User: Two sequences are on the table, both numbered sequentially along the chain shown, so the nanobody's numbers follow no antibody scheme. The target is an Hpt domain-containing protein from a Vibrio bacterium, possibly one domain of it.
Target: MWFMKQYSVDTNLHLKIFWDSICDGDEEFSLVLFHQFRSYRIEQMTLLNEILSDSASSSHAKSQQAQRIIHQLAGSCNLLGFFDAGQVLQALELTIEERKVEVDTPLLYVVKDTIDSVHSTLCDFLRGKGLI
The binder is a nanobody.
Starting design: QVQLVESGGALVQPGGSLRLSCAASGFTVSSAIMRWYRQAPGKEREWVAGMAPGNGGTSYEDSVKGRFTISRDDARNTVYLQMNSLKPEDTAVYYCNVIISDQYWGQGTQVTVSS

Folding the sequences together gives this model.
């Protein structure tokens, strides 16, 4: 007999893609991919903060470096099935490329909030499965 | 254009070893999720092994753990599946698979394990 929720009702298309298509339901592989993303996002945000703090590089050089990192983060989100997050980051890198927005603290907050949202969603999902 | 070409499938005796290769083009294997699948006659395709991008963390289906190893040669843009202690139940067509934004599959390579 079905009781109150035995598991979180998963209506999130991104989690279904991550678990069913990318991990093929493998618990160990889901952890491998989760830890890789966790480490990678921390590393890339550290680089972005260093770019913002760099007083020696030109605004153009900083924008090029930031765009490259944001492009890679967008790819990482897409790779795990989080296409909405990937689209946010891709829109941001296009804005930088058109040179209308300099690399600044508000821009970095958008990046951080986006990738931390993906990480938090994965954490909640895997915690719900008892894997972390 | 994304392409995956599997090779190395052969007839081997039980207990034998075989290394499969997956030559990739149109993308960089270290930037993608690389996977091996197999399909035995009359069965559904099943996941065998996966490799994460970057540092290449790996995971395996329970029945092949300790016997199979997925690896990568970034200079040759090639992924391998080393299969040791082969059993008749490992008989299948083995497929390489990649996730970049969509999934892509190779043509497969036949592995037969029989006495």
Where does it sit?

Reply: On a mostly helical face of the target. Target Ser21, Ile22, Glu28, Phe29, Val32, Leu33, Gln36, Tyr40, Leu79 and Leu80 lie in helices, with Asp24 and Asp26 in loops. So the site has a greasy middle (Phe29, Leu33, Leu79), an acidic edge (Asp24, Asp26, Glu28) and a more polar end (Gln36, Tyr40).

In the starting nanobody, Ile33 in CDR1 lies against Phe29, Leu33 and Leu79, while Arg35 hydrogen-bonds to the backbone of Ser21 and Ile22. The framework adds Tyr37 on Asp24, Trp47 on Asp24, Asp26 and Phe29, and a Lys65 salt bridge to Glu28. In CDR2, Pro53 meets Gln36 and Leu79, and Ser59 bonds with Asp26, Glu28 and the backbone of Phe29. Ile99 in CDR3 covers Ile22.

Structures and binding effects here are all model predictions, plausible estimates that no experiment has checked.

User: Trial 1 is p.Arg35Tyr, in CDR1. What happens when that charged side chain becomes an aromatic one?

Reply: The swap is predicted to be harmful, by a wide margin, so the starting design remains the incumbent. Arg35 had been bonding to the backbone of target Ser21 and Ile22. With Tyr35 the model finds no placement it trusts, so no new contacts can be read. Tyrosine lacks arginine's positive charge, which probably matters beside an acidic edge.

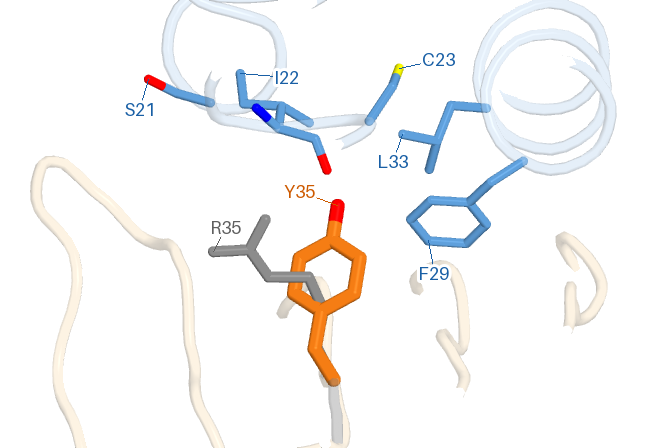
Close-up of p.Arg35Tyr laid onto the earlier design's pose, with the old side chain in gray, the new one in orange and target residues including Ser21, Ile22 and Phe29 in blue. In every panel, a dashed line is a polar contact in that particular model; the text follows the consensus of the predictions, so the two can differ.

User: Trial 2 is p.Gly54Val in CDR2. Gly54 has no steady contact with the target. Does a side chain there change anything?

Reply: It is predicted to be neutral, and the incumbent stays. Val54 does reach target Tyr40, and neighbouring Asn55 now rests on Gln36. Valine offers a nonpolar surface that glycine lacks, but the added contacts bring no predicted gain in this background.

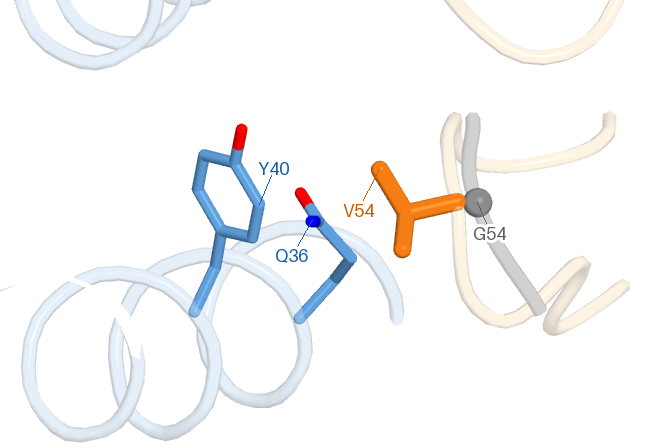
Close-up of p.Gly54Val near target Gln36 and Tyr40.

User: Trial 3 is p.Gly50Thr, at the start of CDR2, where Gly50 only grazes target Phe29. How does threonine fare?

Reply: A large predicted loss; the incumbent is unchanged. The modelled complex no longer settles into a reliable pose, so the contacts of Thr50 are unknown. Threonine is bulkier than glycine, and the likeliest reading is that there is little spare room beside Phe29.

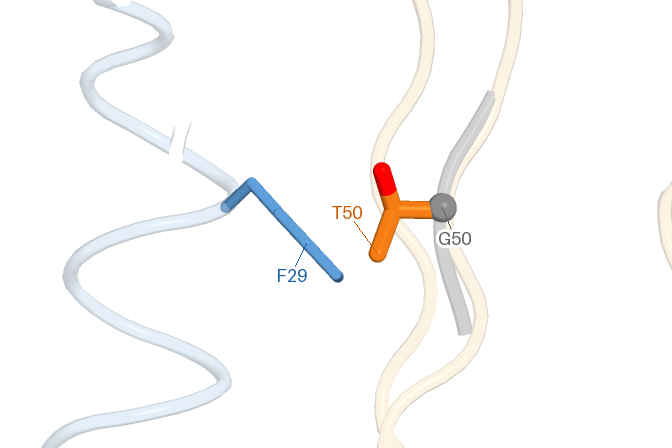
Close-up of p.Gly50Thr laid onto the earlier design's pose, beside target Phe29.

User: Trial 4 is p.Gly50Ala, the smallest side chain that could be added at the same place. And this one?

Reply: Also predicted to be deleterious, though less severely than threonine, and it is not carried forward. Again the pose is too uncertain to interpret. Since even one methyl group costs something, tight space at position 50 remains a reasonable inference.

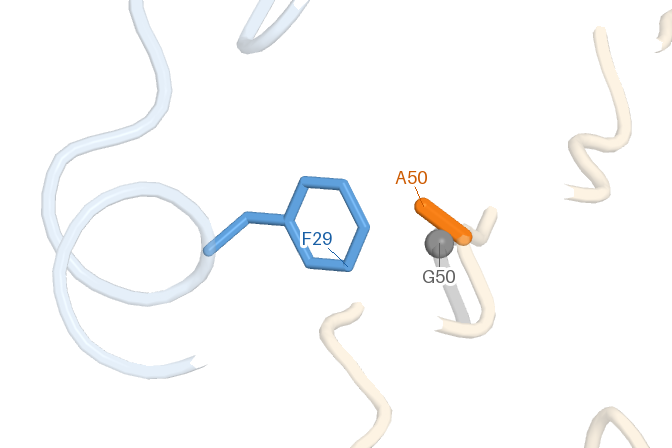
Close-up of p.Gly50Ala beside target Phe29.

User: Trial 5 is p.Pro53Ala. Pro53 in CDR2 lies against target Gln36 and Leu79. What does trimming it do?

Reply: The model expects serious harm, so Pro53 stays in the incumbent. Alanine is smaller and probably covers less of Gln36 and Leu79, but the prediction for Ala53 is not confident enough to show which contacts survive.

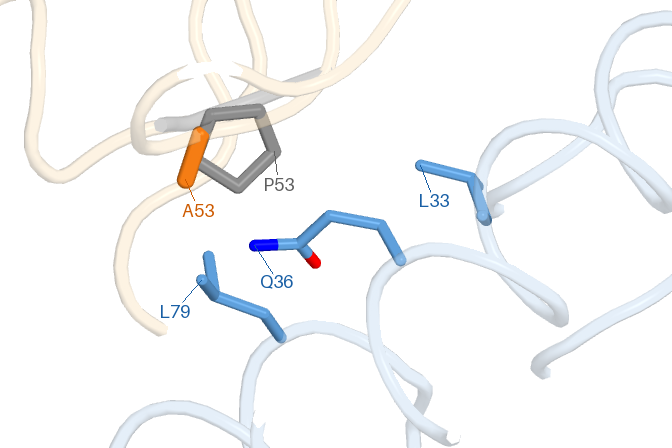
Close-up of p.Pro53Ala near target Leu33, Gln36 and Leu79.

User: Trial 6 is p.Ala32Arg, in CDR1. Ala32 makes only slight contact with target Leu79. What does a long, charged side chain do?

Reply: It is predicted to be strongly deleterious, and the incumbent holds. No dependable interface is modelled with Arg32. A plausible reason is that a large, charged group suits the neighbourhood of a greasy leucine poorly.

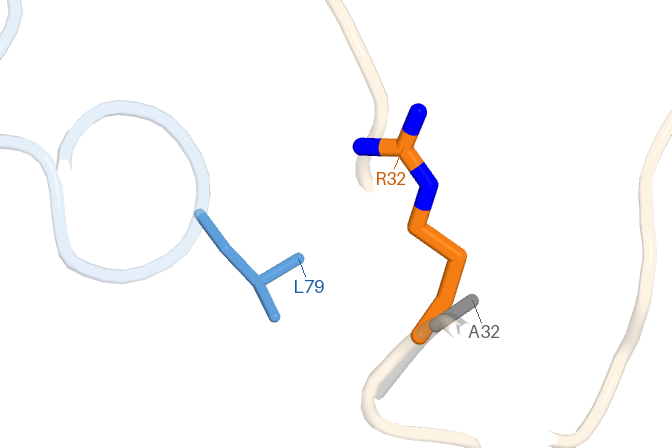
Close-up of p.Ala32Arg laid onto the earlier design's pose, near target Leu79.

User: Trial 7 is p.Arg35Lys, back at the position that bonds to the backbone of target Ser21 and Ile22. One positive charge for another: does it matter?

Reply: Yes, this is a predicted gain, and the Lys35 design becomes the incumbent. Lys35 keeps the hydrogen bonds to the backbone of Ser21 and Ile22 and adds a salt bridge with Asp24. The backbone of Pro53 also gains a hydrogen bond to Gln36. The new pairing of opposite charges may well explain the improvement.

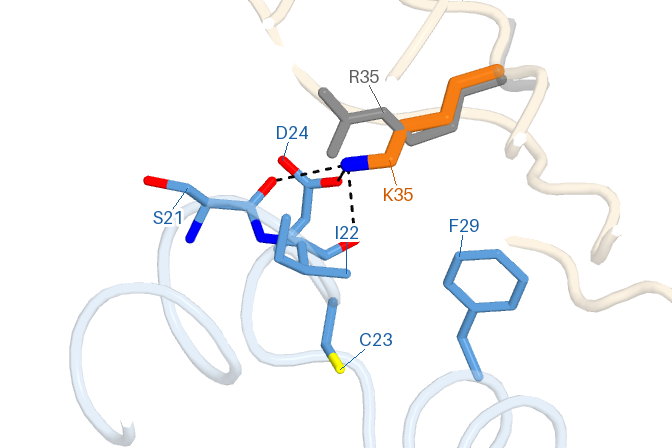
Close-up of p.Arg35Lys with target Ser21, Ile22 and Asp24.

User: Trial 8 is p.Ser59Ile, on the Lys35 incumbent. Ser59, at the end of CDR2, bonds with target Asp26, Glu28 and the backbone of Phe29. Can a greasy residue replace it?

Reply: Not according to the model, which predicts a large loss; Ser59 is kept. Isoleucine's side chain cannot hydrogen-bond, so those bonds should be gone, and no confident arrangement appears in their place.

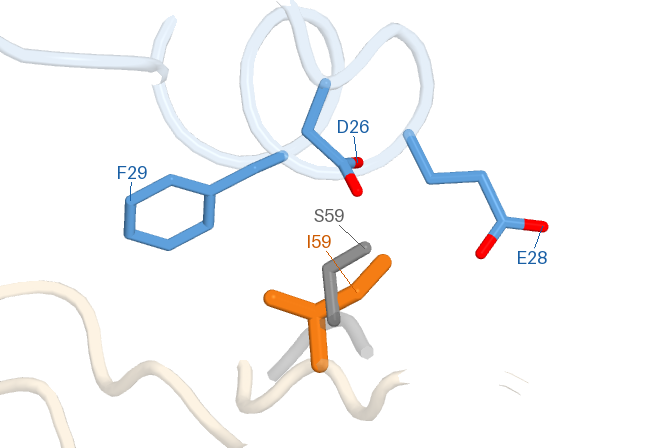
Close-up of p.Ser59Ile with target Asp26, Glu28 and Phe29.

User: Trial 9 is p.Gly54Val again, now alongside Lys35. Is the result the same as in trial 2?

Reply: No. This time it is predicted to be beneficial, and the incumbent now carries both Lys35 and Val54. Val54 again meets target Tyr40, and Asn55 again rests on Gln36. Ala52 joins them on Gln36, while the Pro53 backbone bond to Gln36 disappears. The same swap can thus score differently in a different background, though the contacts don't settle why.

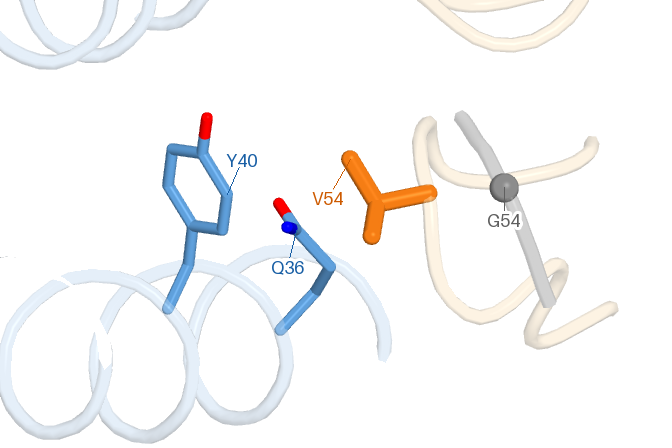
Close-up of p.Gly54Val in the Lys35 design, near target Gln36 and Tyr40.

User: Trial 10 is p.Ala52Gly. Ala52 in CDR2 now touches target Gln36. What if its methyl group goes?

Reply: A predicted loss, so Ala52 stays. Gly52 only brushes Phe29 and Leu33, and the contact with Gln36 is gone. Nearby, Val54 comes off Tyr40 and Asn55 off Gln36. Glycine has no side chain to offer Gln36, and it is also more flexible, which may unsettle the loop.

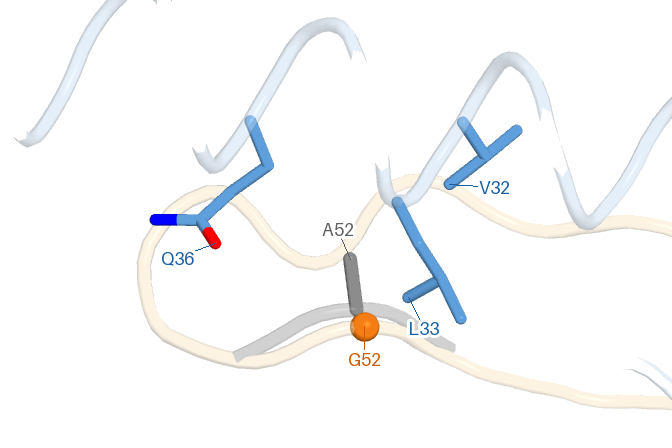
Close-up of p.Ala52Gly near target Val32, Leu33 and Gln36.

User: Trial 11 is p.Asn55Arg. Asn55 in CDR2 lies on target Gln36. Could a longer, positive side chain do more?

Reply: It is predicted to be far worse than the incumbent, which stands, even though Arg55 forms a salt bridge with target Glu43. The Pro53 backbone regains its hydrogen bond to Gln36, but Ala52 leaves Gln36, Pro53 leaves Leu79 and Val54 leaves Tyr40. The new charge pair apparently doesn't repay the contacts lost around it.

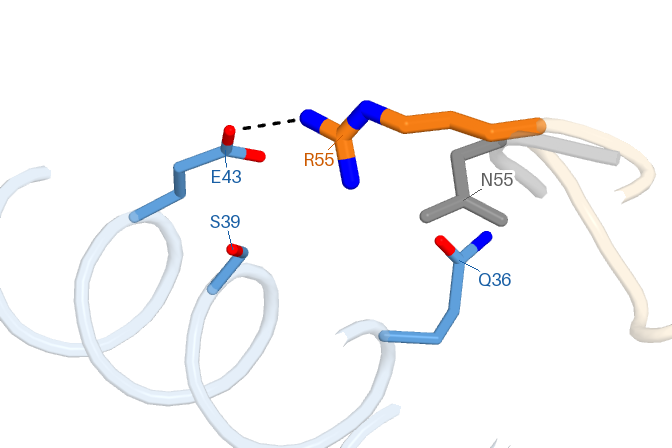
Close-up of p.Asn55Arg with target Gln36, Ser39 and Glu43.

User: Trial 12 is p.Gly50Tyr, a large aromatic residue at the position next to target Phe29. What is the outcome?

Reply: Strongly harmful, by prediction, and Gly50 is retained. The model offers no trustworthy pose. Tyrosine is far larger than glycine, so crowding is again the simplest inference.

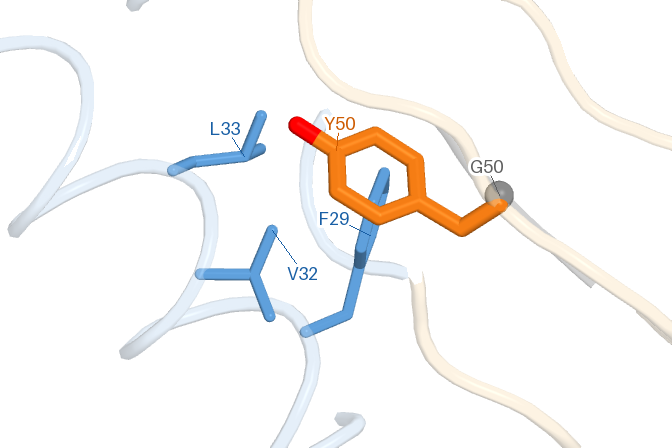
Close-up of p.Gly50Tyr laid onto the earlier design's pose, near target Phe29, Val32 and Leu33.

User: Trial 13 is p.Ser59Asn. Unlike isoleucine, asparagine is polar. Does it fill serine's role beside target Asp26, Glu28 and Phe29?

Reply: The predicted loss is large here too, and the incumbent keeps Ser59. No firm set of contacts emerges for Asn59. Asparagine can hydrogen-bond but is bigger than serine, so polarity alone seems insufficient and size may count as well.

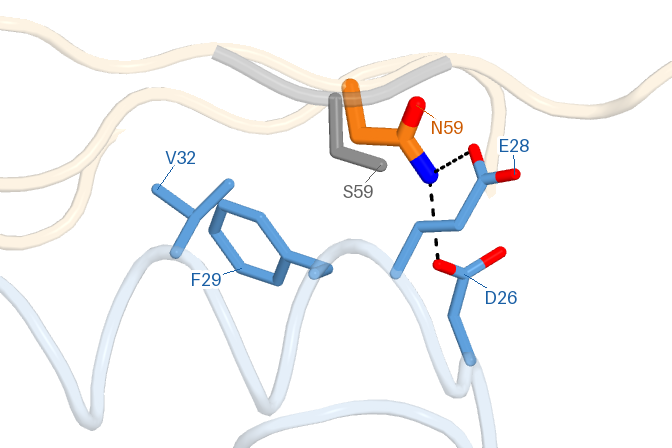
Close-up of p.Ser59Asn with target Asp26, Glu28 and Phe29.

User: Trial 14 is p.Ile100Ser, in CDR3, where Ile100 makes only marginal contact with target Leu79. What follows from a smaller, polar residue?

Reply: The swap is predicted to be helpful, and Ser100 joins Lys35 and Val54 in the incumbent. Its contact with Leu79 is as marginal as before, so the listed contacts don't explain the gain.

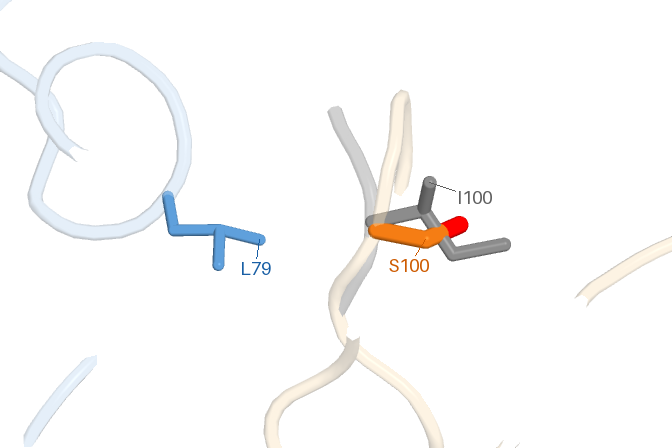
Close-up of p.Ile100Ser near target Leu79.

User: Trial 15 is p.Ile99Phe, one position earlier in CDR3. Ile99 covers target Ile22. Does a larger aromatic ring help?

Reply: It is predicted to be deleterious, so Ile99 remains. Phe99 touches more of the target: Ile17, Ser21, Ile22 and Phe83. Gln103 also bonds to the backbone of Ser21, and the Pro53 backbone to Gln36. Yet Ala52 loses Gln36, Pro53 loses Leu79 and Val54 loses Tyr40. Perhaps the bulkier ring gains ground at one end at the expense of CDR2.

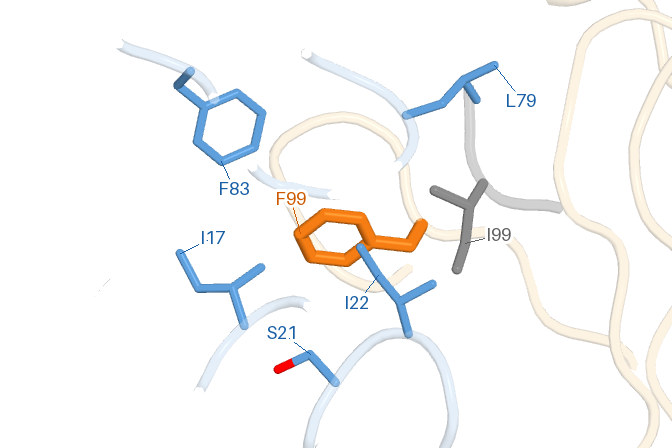
Close-up of p.Ile99Phe with target Ile17, Ser21, Ile22 and Phe83.

User: Trial 16 is p.Asn55Leu, a greasy residue where Asn55 lies on target Gln36. How does it compare?

Reply: A large predicted loss, leaving the incumbent as it is. Leu55 scarcely meets Gln36, Ala52 and Pro53 no longer rest on that residue, and Val54 parts from Tyr40. A Pro53 backbone hydrogen bond to Gln36 is the one addition. Leucine can't offer Gln36 the polar partner that asparagine can, which may be part of the cause.

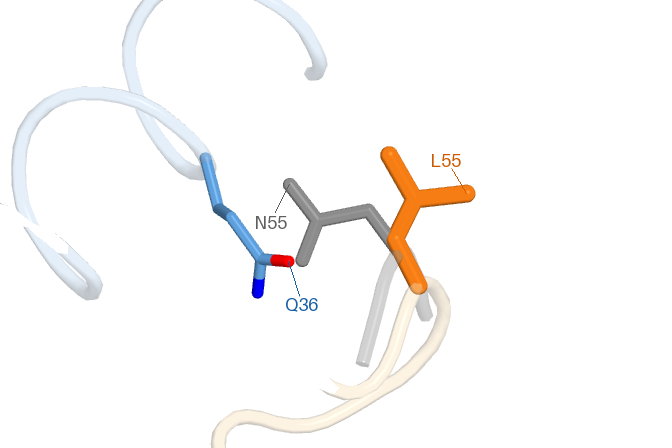
Close-up of p.Asn55Leu near target Gln36.

User: That was the last trial. Which design comes out best overall?

Reply: The incumbent from trial 14, which carries p.Arg35Lys + p.Gly54Val + p.Ile100Ser and is predicted to be far better than the start.
Final design: QVQLVESGGALVQPGGSLRLSCAASGFTVSSAIMKWYRQAPGKEREWVAGMAPVNGGTSYEDSVKGRFTISRDDARNTVYLQMNSLKPEDTAVYYCNVISSDQYWGQGTQVTVSS

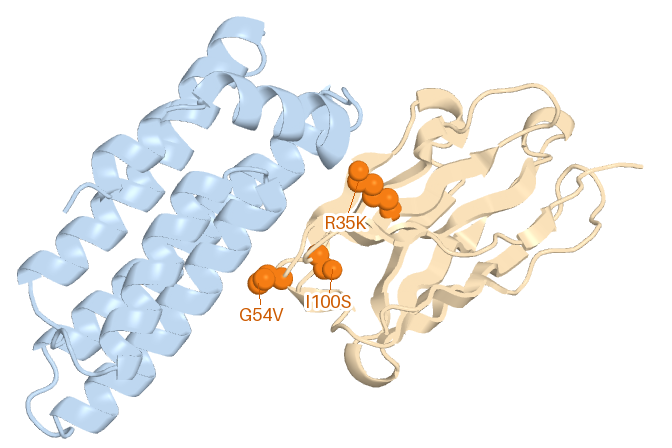
The whole final complex, with the target in pale blue, the binder in pale orange and the side chains that differ from the start as orange spheres.

User: So what does this target want from a binder?

Reply: The predictions favor a positive side chain at position 35, near Ser21, Ile22 and Asp24: lysine does better than arginine, and tyrosine does badly. They favor a small, hydrogen-bonding serine at 59, by Glu28 and Phe29, since both isoleucine and asparagine fare badly there.

Along Gln36, Leu79 and Tyr40, CDR2 works as a unit. Keep Ala52, Pro53 and Asn55; every replacement tried at these positions is predicted to hurt. Valine at 54 adds a nonpolar touch on Tyr40, but its benefit appears only once Lys35 is present.

Avoid side chains at Gly50, where alanine, threonine and tyrosine all cost something, and avoid arginine at 32. In CDR3, isoleucine at 99 is preferred to phenylalanine, and serine at 100 to isoleucine, the latter for reasons the contacts leave open. Ile33, Tyr37, Trp47 and Lys65 also hold the modelled interface, against the greasy middle and the acidic edge, but no swap tests them.

The broader lesson is that a new contact is not automatically a gain: Arg55 and Phe99 both make some, yet neighbouring ones are lost and both are predicted to bind less well.